The target is a DUF4279 domain-containing protein from Gammaproteobacteria. Its binding site consists mostly of β-strands and their adjoining loops, and the binder is a 68-residue minibinder.

Target sequence: MTIKSRETPVNPDYPTCDECYANLMIYPKYIHPDEVSSLLQLEPTKKNIVGTKITSSSGRTREIKIAGWLLSSENYVNSKDIRDHLDWLLNKISKSSEGLKQLQNTDKVTMRIDCVWRSIAWHGGPTLWPEQMKIMSDLGLECSFDIYFVGEE

Starting binder sequence: MLDKYEGITLEEAVKKLAEELKEFRKEQPHPFPDEFEHNGEEYEAFVKYNPDAIQLFVDGKVYEYNYD

Here is the predicted structure of the unmutated complex.
């Protein structure tokens, strides 16, 4: 369906945006990330397994202490419009409502959708349509915006 | 594996943890939770790597440190 009457149509070259993407971030405390993948029937773009060692460029090591399961539109959606990234993400997770609900009812599990939005100016910001907001609401997902202003005004 | 801080303020402990975490920005660039102990009590820190600074969210407060 083509939306013809909307004040702010989707624009892959969205004015004032340098880069944006959307993430589903799940921190499943007592549940292994692979179990999250099984519950959602989805593979993450990044997972953190407790006890895994990470090594810095200087050779220092640190162990991961808290599990993570992340699904990101970064590098999969080529658009400066956050709605394209959210549509990609929400389409992937919309069929996982039962698994998401189970995780949301599990003690110490936290999750959210996080939108990274980098401005080319001293102001700006993303536009959402009611459809993205409705899907996030129906899935019980809070949405945060991590907005970076690097303008030269 | 838990970072432990004794005999300093919570603010100083968070700053020390932030300095440690700055070194791992490239290896774990997405926001993540971490844990530490201060004077025998466990705290959760939620970590974000912003372009100019690391942010740690601890006990309802936001701590921010420039990378310089």
């Amino acid at each position: 369906m083509t939306i013809k009457s909307r004040e702010t149509p989707v624009n892959p070259d969205y004015p004032t945006c340098d880069e944006c993407y959307a993430n589903l971030m799940i921190y499943p405390k007592y549940i292994h990330p692979d179990e999250v993948s099984s519950l959602l029937q989805l593979e993450p773009t990044k997972k953190n397994i407790v006890g895994t060692k990470i090594t810095s460029s200087s050779g220092r090591t640190r162990e991961i202490k808290i599990a993570g399961w992340l699904l990101s539109s970064e590098n999969y959606v080529n658009s400066k419009d956050i709605r394209d990234h959210l549509d990609w993400l929400l389409n992937k997770i919309s069929k996982s409502s039962e698994g998401l609900k189970q995780l949301q009812n599990t003690d110490k599990v936290t999750m959210r959708i996080d939108c990274v939005w980098r401005s080319i100016a001293w102001h700006g910001g993303p536009t959402l349509w009611p459809e993205q907001m409705k899907i996030m609401s129906d899935l019980g997902l809070e949405c945060s915006f991590d907005i970076y202003f690097v303008g030269e005004e | 594996m838990l970072d432990k801080y004794e005999g300093i303020t919570l603010e100083e402990a968070v700053k020390k943890l932030a300095e440690e975490l700055k070194e791992f920005r490239k290896e774990q660039p997405h926001p993540f939770p971490d844990e530490f102990e201060h004077n025998g009590e466990e705290y959760e820190a939620f970590v974000k790597y912003n372009p100019d600074a690391i942010q740690l969210f601890v006990d309802g407060k936001v701590y921010e440190y420039n990378y310089d």

At the start, the binder's first helix lies against target residues Ile54 to Arg62, a stretch that includes the basic Arg60. The binder's strands and loops meet target Met25, Tyr27, Lys65 and Ile66 and extend to Asp146 and Tyr148.

All structures and outcomes here are computed predictions, with nothing measured in a lab. Each design edits the incumbent, meaning the best binder so far, and its edits carry forward only if it replaces that incumbent. Edits always refer to binder residues.

## Design 1: Leu21Glu + Glu23Asp + Glu27Gln

In the binder's first helix, Leu21 rests on target Arg62, Glu23 meets target Ser58 and Arg60, and Glu27 lies along target Ile54 to Ser56. Editing all three is likely a setback. The new Glu21 and Asp23 form salt bridges with target Arg62 and Arg60 respectively, and Gln27 hydrogen-bonds to the target backbone. However, binder Asp3 and Asp34 lose their bridges to Arg62, so the added acid may simply displace existing partners.

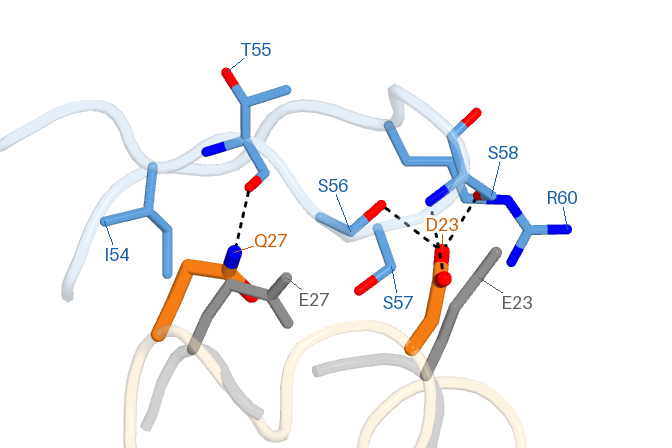
Glu23Asp + Glu27Gln near target Thr55, Ser56, Ser58 and Arg60, with old side chains gray, new ones orange and target residues blue. The close-ups each come from a single predicted structure, whose polar contacts are dashed; the discussion ignores those that don't recur across predictions.

## Design 2: Leu2His + Phe32Glu + Pro33Ile

Binder Leu2 and Phe32 only graze target Lys65 and Tyr27 respectively, while binder Pro33 sits against target Tyr27 and Ile66. The binder bearing these edits underperforms the incumbent in prediction. It cannot be placed reliably, so there are no new contacts to explain the loss.

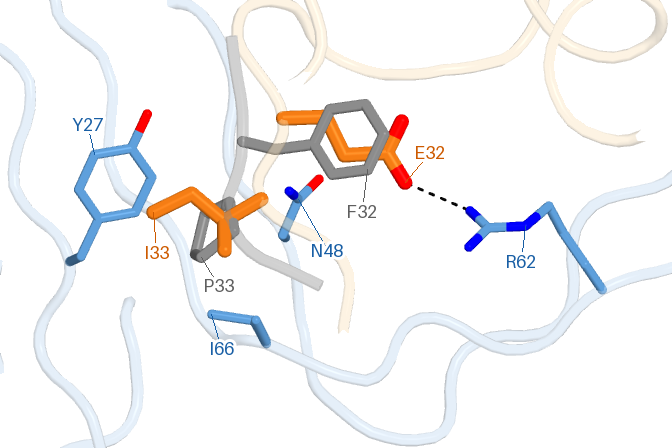
Pro33Ile + Phe32Glu near target Tyr27, Asn48, Arg62 and Ile66.

## Design 3: Glu23Tyr + Glu35Val

Binder Glu23 hydrogen-bonds to target Ser58 and leans on Arg60. Glu35, in the binder's first strand, pairs with target Lys29 and touches Lys65 and Ile66. With these edits, the binder is predicted to grip the target better, and it becomes the incumbent. Tyr23 lies against target Arg60 and Val35 against target Lys65. Aromatic rings suit arginine's flat, charged end, which may explain the gain, although neither edit is tested alone.

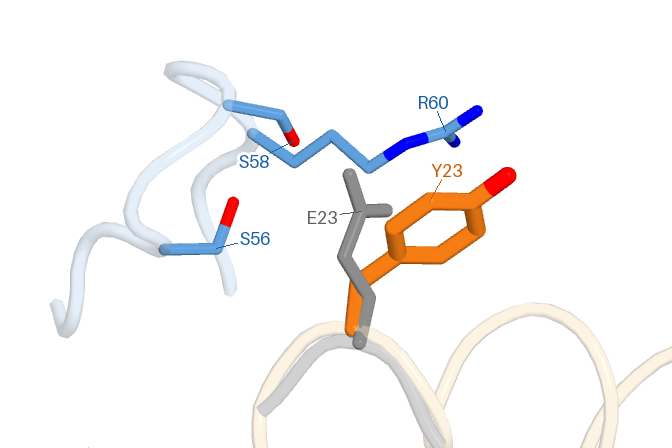
Glu23Tyr near target Ser56, Ser58 and Arg60.

## Design 4: Leu21Tyr + Gln28Thr + Phe46Met

Binder Leu21 contacts target Arg62, and binder loop residue Gln28 brushes target Asn48, Ile54 and Ile64. Phe46, in the binder's second strand, rests on target Tyr27. Once these edits are made, the binder is expected to grip far more loosely than the incumbent does. Tyr21 adds a hydrogen bond to Arg62 and Met46 still meets Tyr27, but binder Asp3 loses its salt bridge to target Lys65. These modest shifts do not explain so large a drop.

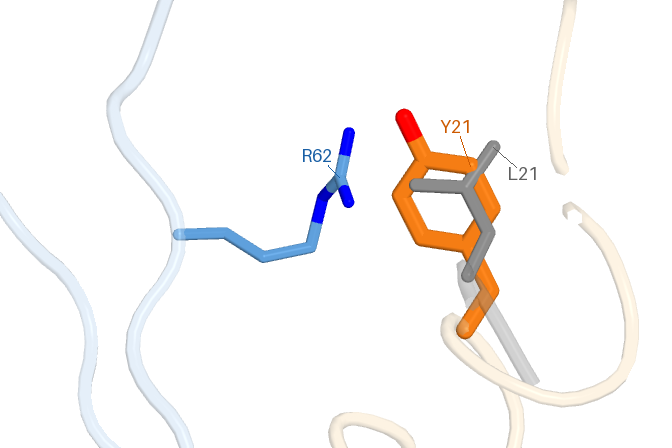
Leu21Tyr beside target Arg62.

## Design 5: Tyr23Glu + Ala53Pro

Binder Tyr23 lies on target Arg60, while Ala53, in a binder loop, has no lasting contact. This pair of edits is likely a setback. The restored Glu23 bonds to target Ser58 and forms a salt bridge with Arg60, and Pro53 stays clear of the target. The ring may serve better here than an opposite charge, though some packing against target Asp146 and Tyr148 is also lost.

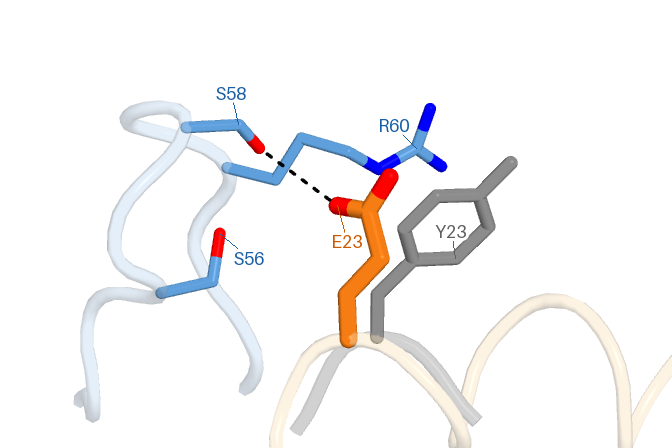
Tyr23Glu near target Ser56, Ser58 and Arg60.

## Design 6: Tyr23Ser + Asn50Tyr

Binder Tyr23 covers target Arg60, and binder loop residue Asn50 hydrogen-bonds to target Tyr148. The binder bearing both edits is predicted to underperform the incumbent. Ser23 trades packing for a hydrogen bond to Arg60, while Tyr50 presses on target Asp146 and Tyr148 without the old hydrogen bond. Either exchange could be responsible.

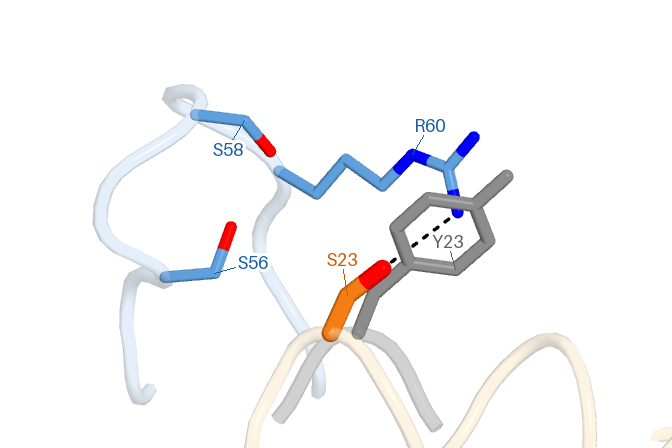
Tyr23Ser near target Ser56, Ser58 and Arg60.

## Design 7: Phe24Arg + Phe46Ile

Phe24, in the binder's first helix, nestles among target Ile54 to Ser56 and Arg60 to Arg62. Binder Phe46 touches target Tyr27. With these edits, the modelled grip is far worse, and no dependable binding pose emerges. Replacing a well-packed ring with a positive charge beside the target's arginines is a plausible cause, though Phe46Ile may contribute.

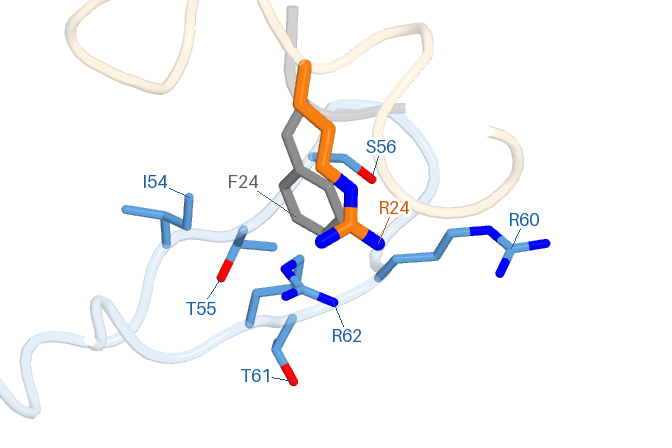
Phe24Arg, laid onto the earlier design's pose, near target Ile54, Arg60 and Arg62.

## Design 8: Pro33Lys

Pro33, in the binder's first strand, contacts target Tyr27 and Ile66. Once Pro33Lys is made, the binder is expected to grip more tightly than the incumbent does, and the edit is kept. Lys33 retains both contacts and adds a hydrogen bond to target Thr110, while binder Phe46 now reaches target Met25. Lysine's long hydrocarbon stem probably stands in for proline's packing as its amine finds a polar partner.

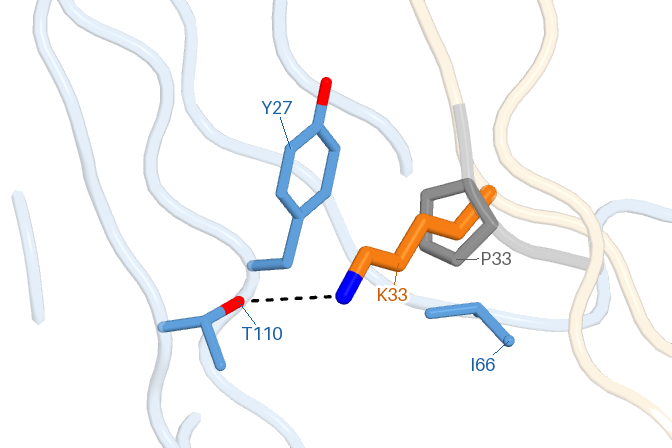
Pro33Lys near target Tyr27, Ile66 and Thr110.

## Design 9: Glu27Asn + His30Tyr + Phe46Thr

Binder Glu27 runs along target Thr55 to Ser57, binder loop residue His30 meets target Lys46, and binder Phe46 spans target Met25 and Tyr27. The combination is likely a setback. Tyr30 extends its reach to target Asn48 and Leu70, but Asn27 makes only a hydrogen bond to the target backbone and Thr46 falls out of steady contact. The shorter side chains may give up more packing than the tyrosine adds.

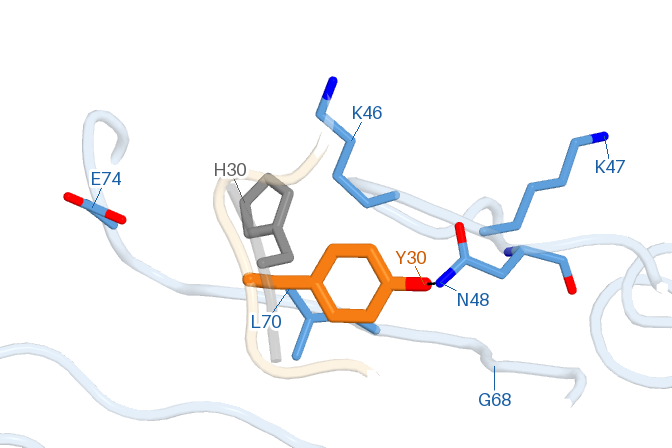
His30Tyr near target Lys46, Asn48 and Leu70.

## Design 10: Tyr23His + Phe24Val + Phe32Lys

Binder Tyr23 and Phe24 share target Arg60, with Phe24 also covering the surrounding strands. Binder Phe32 skims target Tyr27 and Asn48. The binder bearing these edits falls far short of the incumbent in prediction, and its position on the target is uncertain. Valine may be too small to replace Phe24, but the accompanying edits prevent a firm attribution.

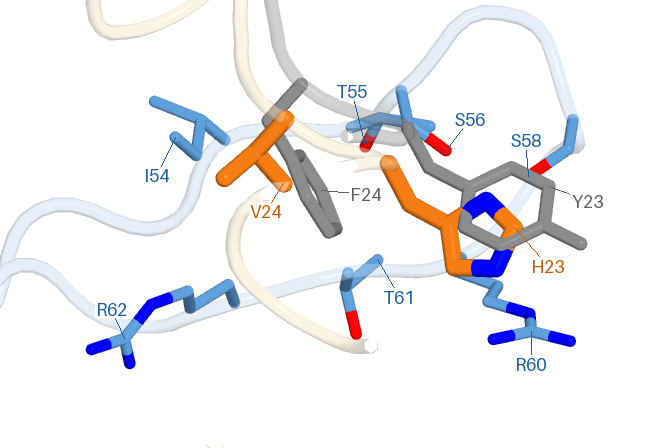
Phe24Val + Tyr23His near target Ile54, Ser56, Arg60 and Arg62.

## Design 11: His30Ile

Binder His30 leans on target Lys46. With His30Ile, the binder is predicted to grip the target worse. Ile30 touches the same lysine and nothing else changes appreciably, so the contacts leave this result unexplained. A branched, nonpolar side chain may suit this loop less well.

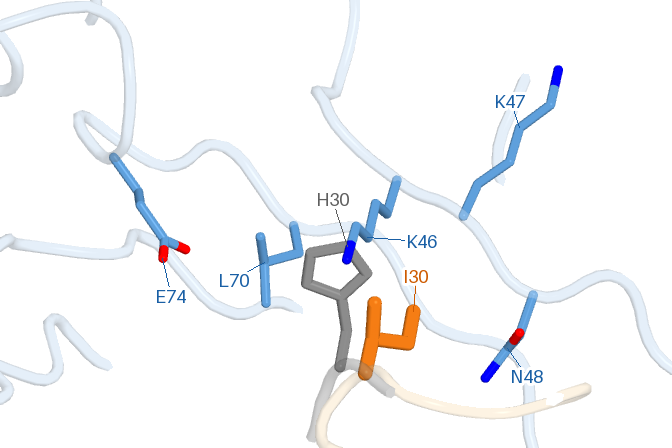
His30Ile near target Lys46, Asn48 and Leu70.

## Design 12: Leu21Phe + Glu44His + Phe46His

Binder Leu21 touches target Arg62. In the binder's second strand, Glu44 pairs with target Lys29 and contacts Ile66, while Phe46 covers target Met25 and Tyr27. Once these edits are made, the binder is expected to grip about as tightly as the incumbent, which stays in place. Phe21 and His46 preserve the packing, and His46 adds a hydrogen bond to Tyr27. That may help offset the lost Lys29 bridge and the lost hydrogen bonds from binder Pro31 and Lys33.

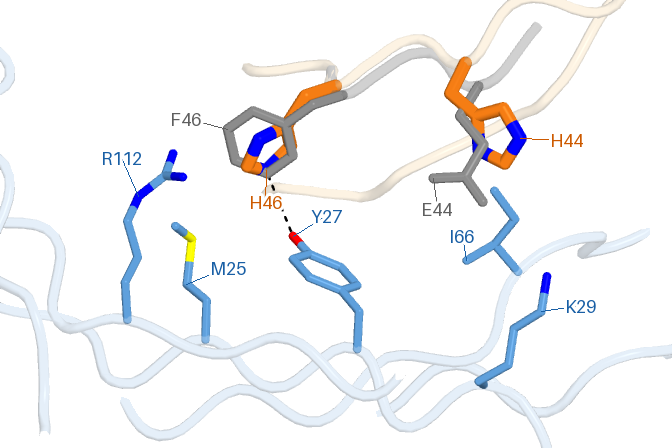
Phe46His + Glu44His near target Met25, Tyr27, Lys29 and Ile66.

## Design 13: Ala53Pro + Gln55Glu + Asp68Asn

Binder loop residues Ala53 and Asp68 make no stable contact, and Gln55, in the binder's third strand, just reaches target Asp146. This set is likely an improvement, and all three edits carry forward. Glu55 packs against and hydrogen-bonds to target Tyr148, while binder Gln28 and Pro29 gain hydrogen bonds to target Asn48. These gains may outweigh the repulsion between Glu55 and nearby Asp146. Pro53 and Asn68 remain off the interface but could act indirectly.

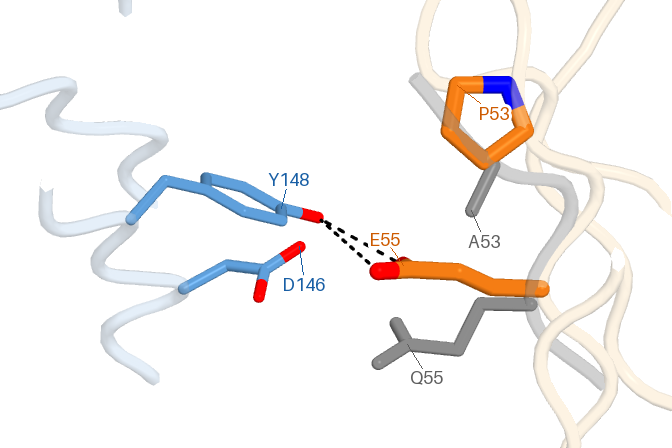
Gln55Glu + Ala53Pro with target Asp146 and Tyr148.

## Design 14: Lys33Met + Lys48Met

Binder Lys33 touches target Tyr27, Ile66 and Thr110. Lys48, in the binder's second strand, forms salt bridges with target Asp114 and Asp146. The binder bearing both methionines is computed to underperform the incumbent by a wide margin. Met33 keeps the packing but loses the Thr110 hydrogen bond, and Met48 hardly engages the aspartates. Methionine resembles lysine without its charged tip, suggesting that at least one of those tips matters.

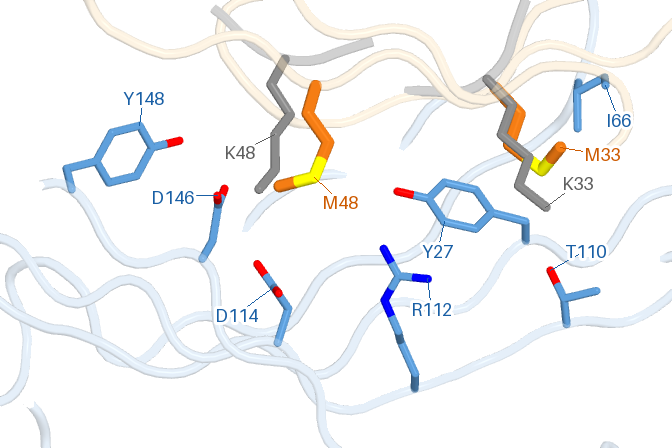
Lys33Met + Lys48Met near target Tyr27, Thr110, Asp114 and Asp146.

## Design 15: Asn50Phe

Binder Asn50 now hydrogen-bonds to target Arg118 and Tyr148. With Asn50Phe, the predicted grip is worse. Phe50 makes neither bond and rests on target Asp146, and binder Glu55 loses its packing against Tyr148. This polar patch appears to prefer a small amide to a bulky ring.

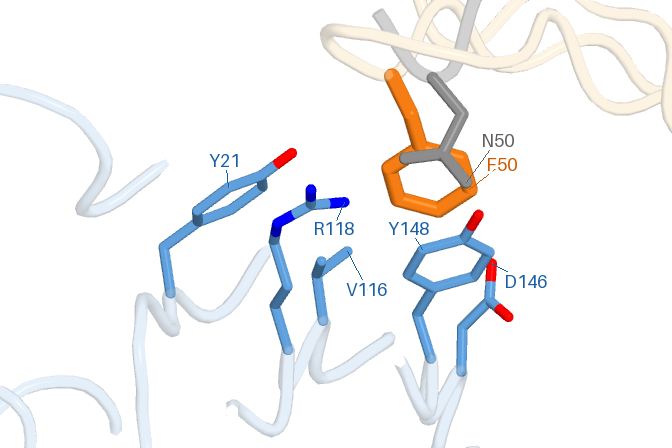
Asn50Phe near target Arg118, Asp146 and Tyr148.

## Design 16: Phe24Tyr + Glu27Gly + Glu55Asn

Binder Phe24 sits on the target strands bearing Ile54 and Arg62, binder Glu27 touches target Thr55 and Ser56, and binder Glu55 engages target Tyr148. Once these edits are made, the binder is expected to hold far more loosely than the incumbent does. Tyr24 keeps the same partners, but Gly27 loses contact, Asn55 retains only a hydrogen bond, and binder Tyr23 leaves target Arg60. Glycine may also destabilize the helix, though no single edit is isolated.

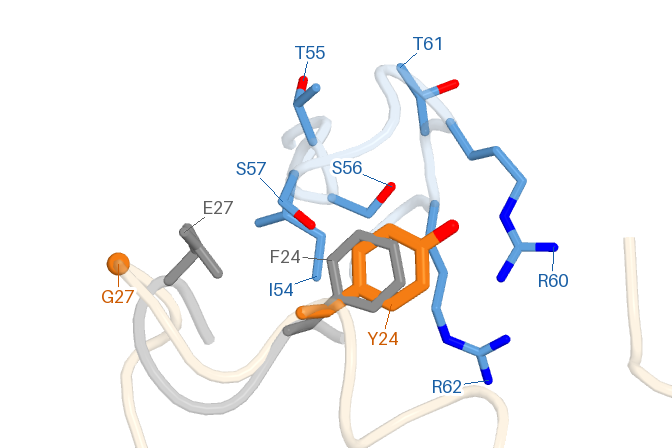
Phe24Tyr + Glu27Gly near target Thr55, Ser56, Arg60 and Arg62.

## Design 17: Val35Glu + Asn50Ala

Binder Val35 rests on target Lys65, and binder Asn50 bonds to target Arg118 and Tyr148. The pair is likely a setback. Glu35 only brushes target Lys65 and Ile66, despite a charge that complements the lysine, and Ala50 scarcely reaches Tyr148. Lost packing, lost hydrogen bonds or both could account for the decline.

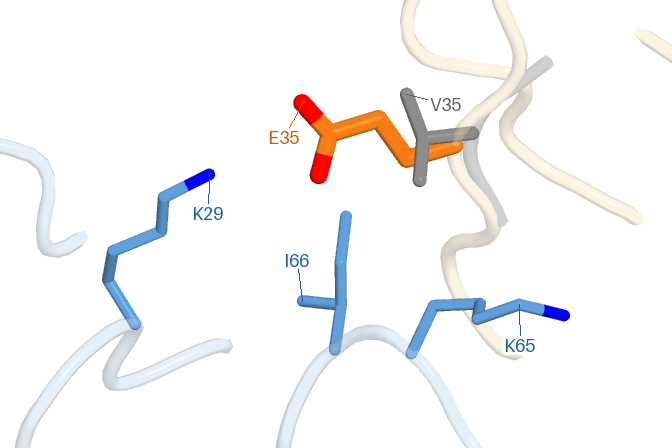
Val35Glu near target Lys29, Lys65 and Ile66.

## Design 18: Pro31Ile + Phe32Ile

Binder loop residue Pro31 touches target Met25 and hydrogen-bonds through its backbone to target Tyr27. Binder Phe32 has only glancing contacts. The binder bearing both isoleucines is predicted to trail the incumbent badly. Ile31 still meets Met25 but loses the backbone bond, and Ile32 remains marginal. Binder Pro29 and His30 find new partners, suggesting that Pro31, Phe32 or both help set the loop's shape.

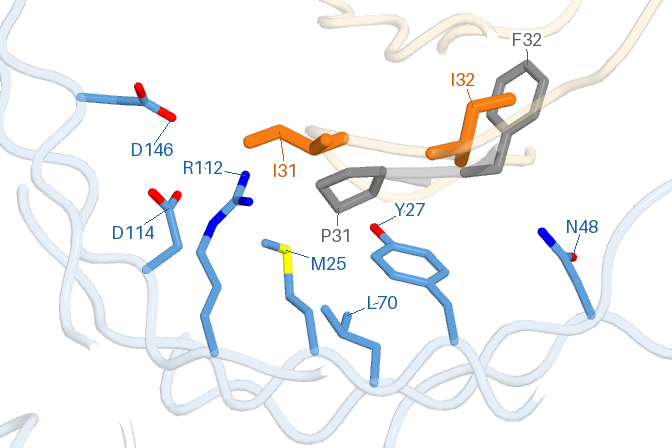
Pro31Ile + Phe32Ile near target Met25, Tyr27, Asn48 and Leu70.

## Design 19: Phe24Lys + Asp34Ala

Binder Phe24 lies among target Ile54, Arg60, Arg62 and their neighbors. Asp34, in the binder's first strand, forms salt bridges with target Arg62 and Lys65. With these edits, the computed grip is far worse, and the binder has no reliable placement. Both edits make it more positive opposite a basic surface, which probably compounds the loss of the ring.

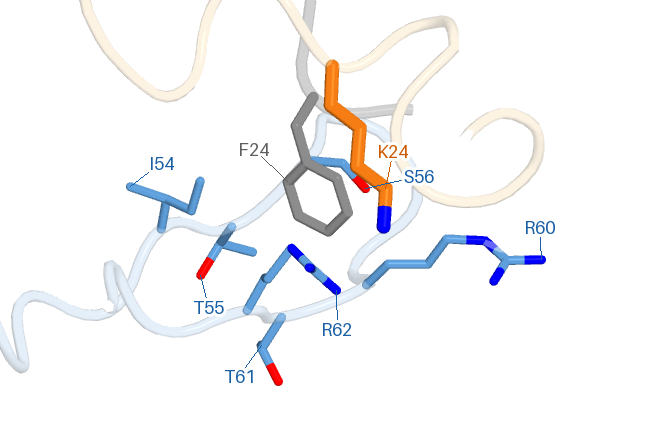
Phe24Lys, laid onto the earlier design's pose, near target Ile54, Arg60 and Arg62.

## The final design

The best binder is design 13, which carries Glu23Tyr + Pro33Lys + Glu35Val + Ala53Pro + Gln55Glu + Asp68Asn. It is predicted to be far better than the starting binder, and its interface is modelled with confidence.

Final binder sequence: MLDKYEGITLEEAVKKLAEELKYFRKEQPHPFKDVFEHNGEEYEAFVKYNPDPIELFVDGKVYEYNYN

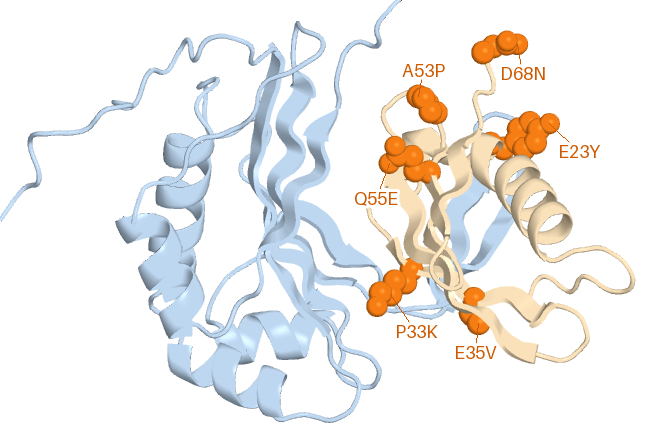
The final complex, with the target pale blue, the binder pale orange and side chains that differ from the start as orange spheres.

## What the target wants

Against the target's basic stretch of Arg60, Arg62 and Lys65, the predictions favor aromatic and nonpolar packing flanked by acids. On the binder, that means Phe24 at the center, Tyr23 beside it, Val35 on the lysine, and salt bridges from Asp3, Glu20 and Asp34. Every design that replaces Phe24 fares far worse, although each also carries other edits.

Around target Met25 and Tyr27, they favor keeping binder His30, Pro31 and Phe32, with a ring at position 46, where histidine appears tolerable. Binder position 33 suits lysine, which both packs and reaches target Thr110, and this is the only gain traced to a single edit.

The remaining patch favors polar partners: binder Lys48 for target Asp114 and Asp146, binder Asn50 for target Arg118 and Tyr148, and probably binder Glu55 for that same tyrosine.

The predictions argue against a positive or small residue at binder position 24, shortened side chains at 27 and 46, removing both lysine charges at 33 and 48, and replacing the amide at 50 with a ring or alanine. They also give little reason to trade established packing for an extra salt bridge.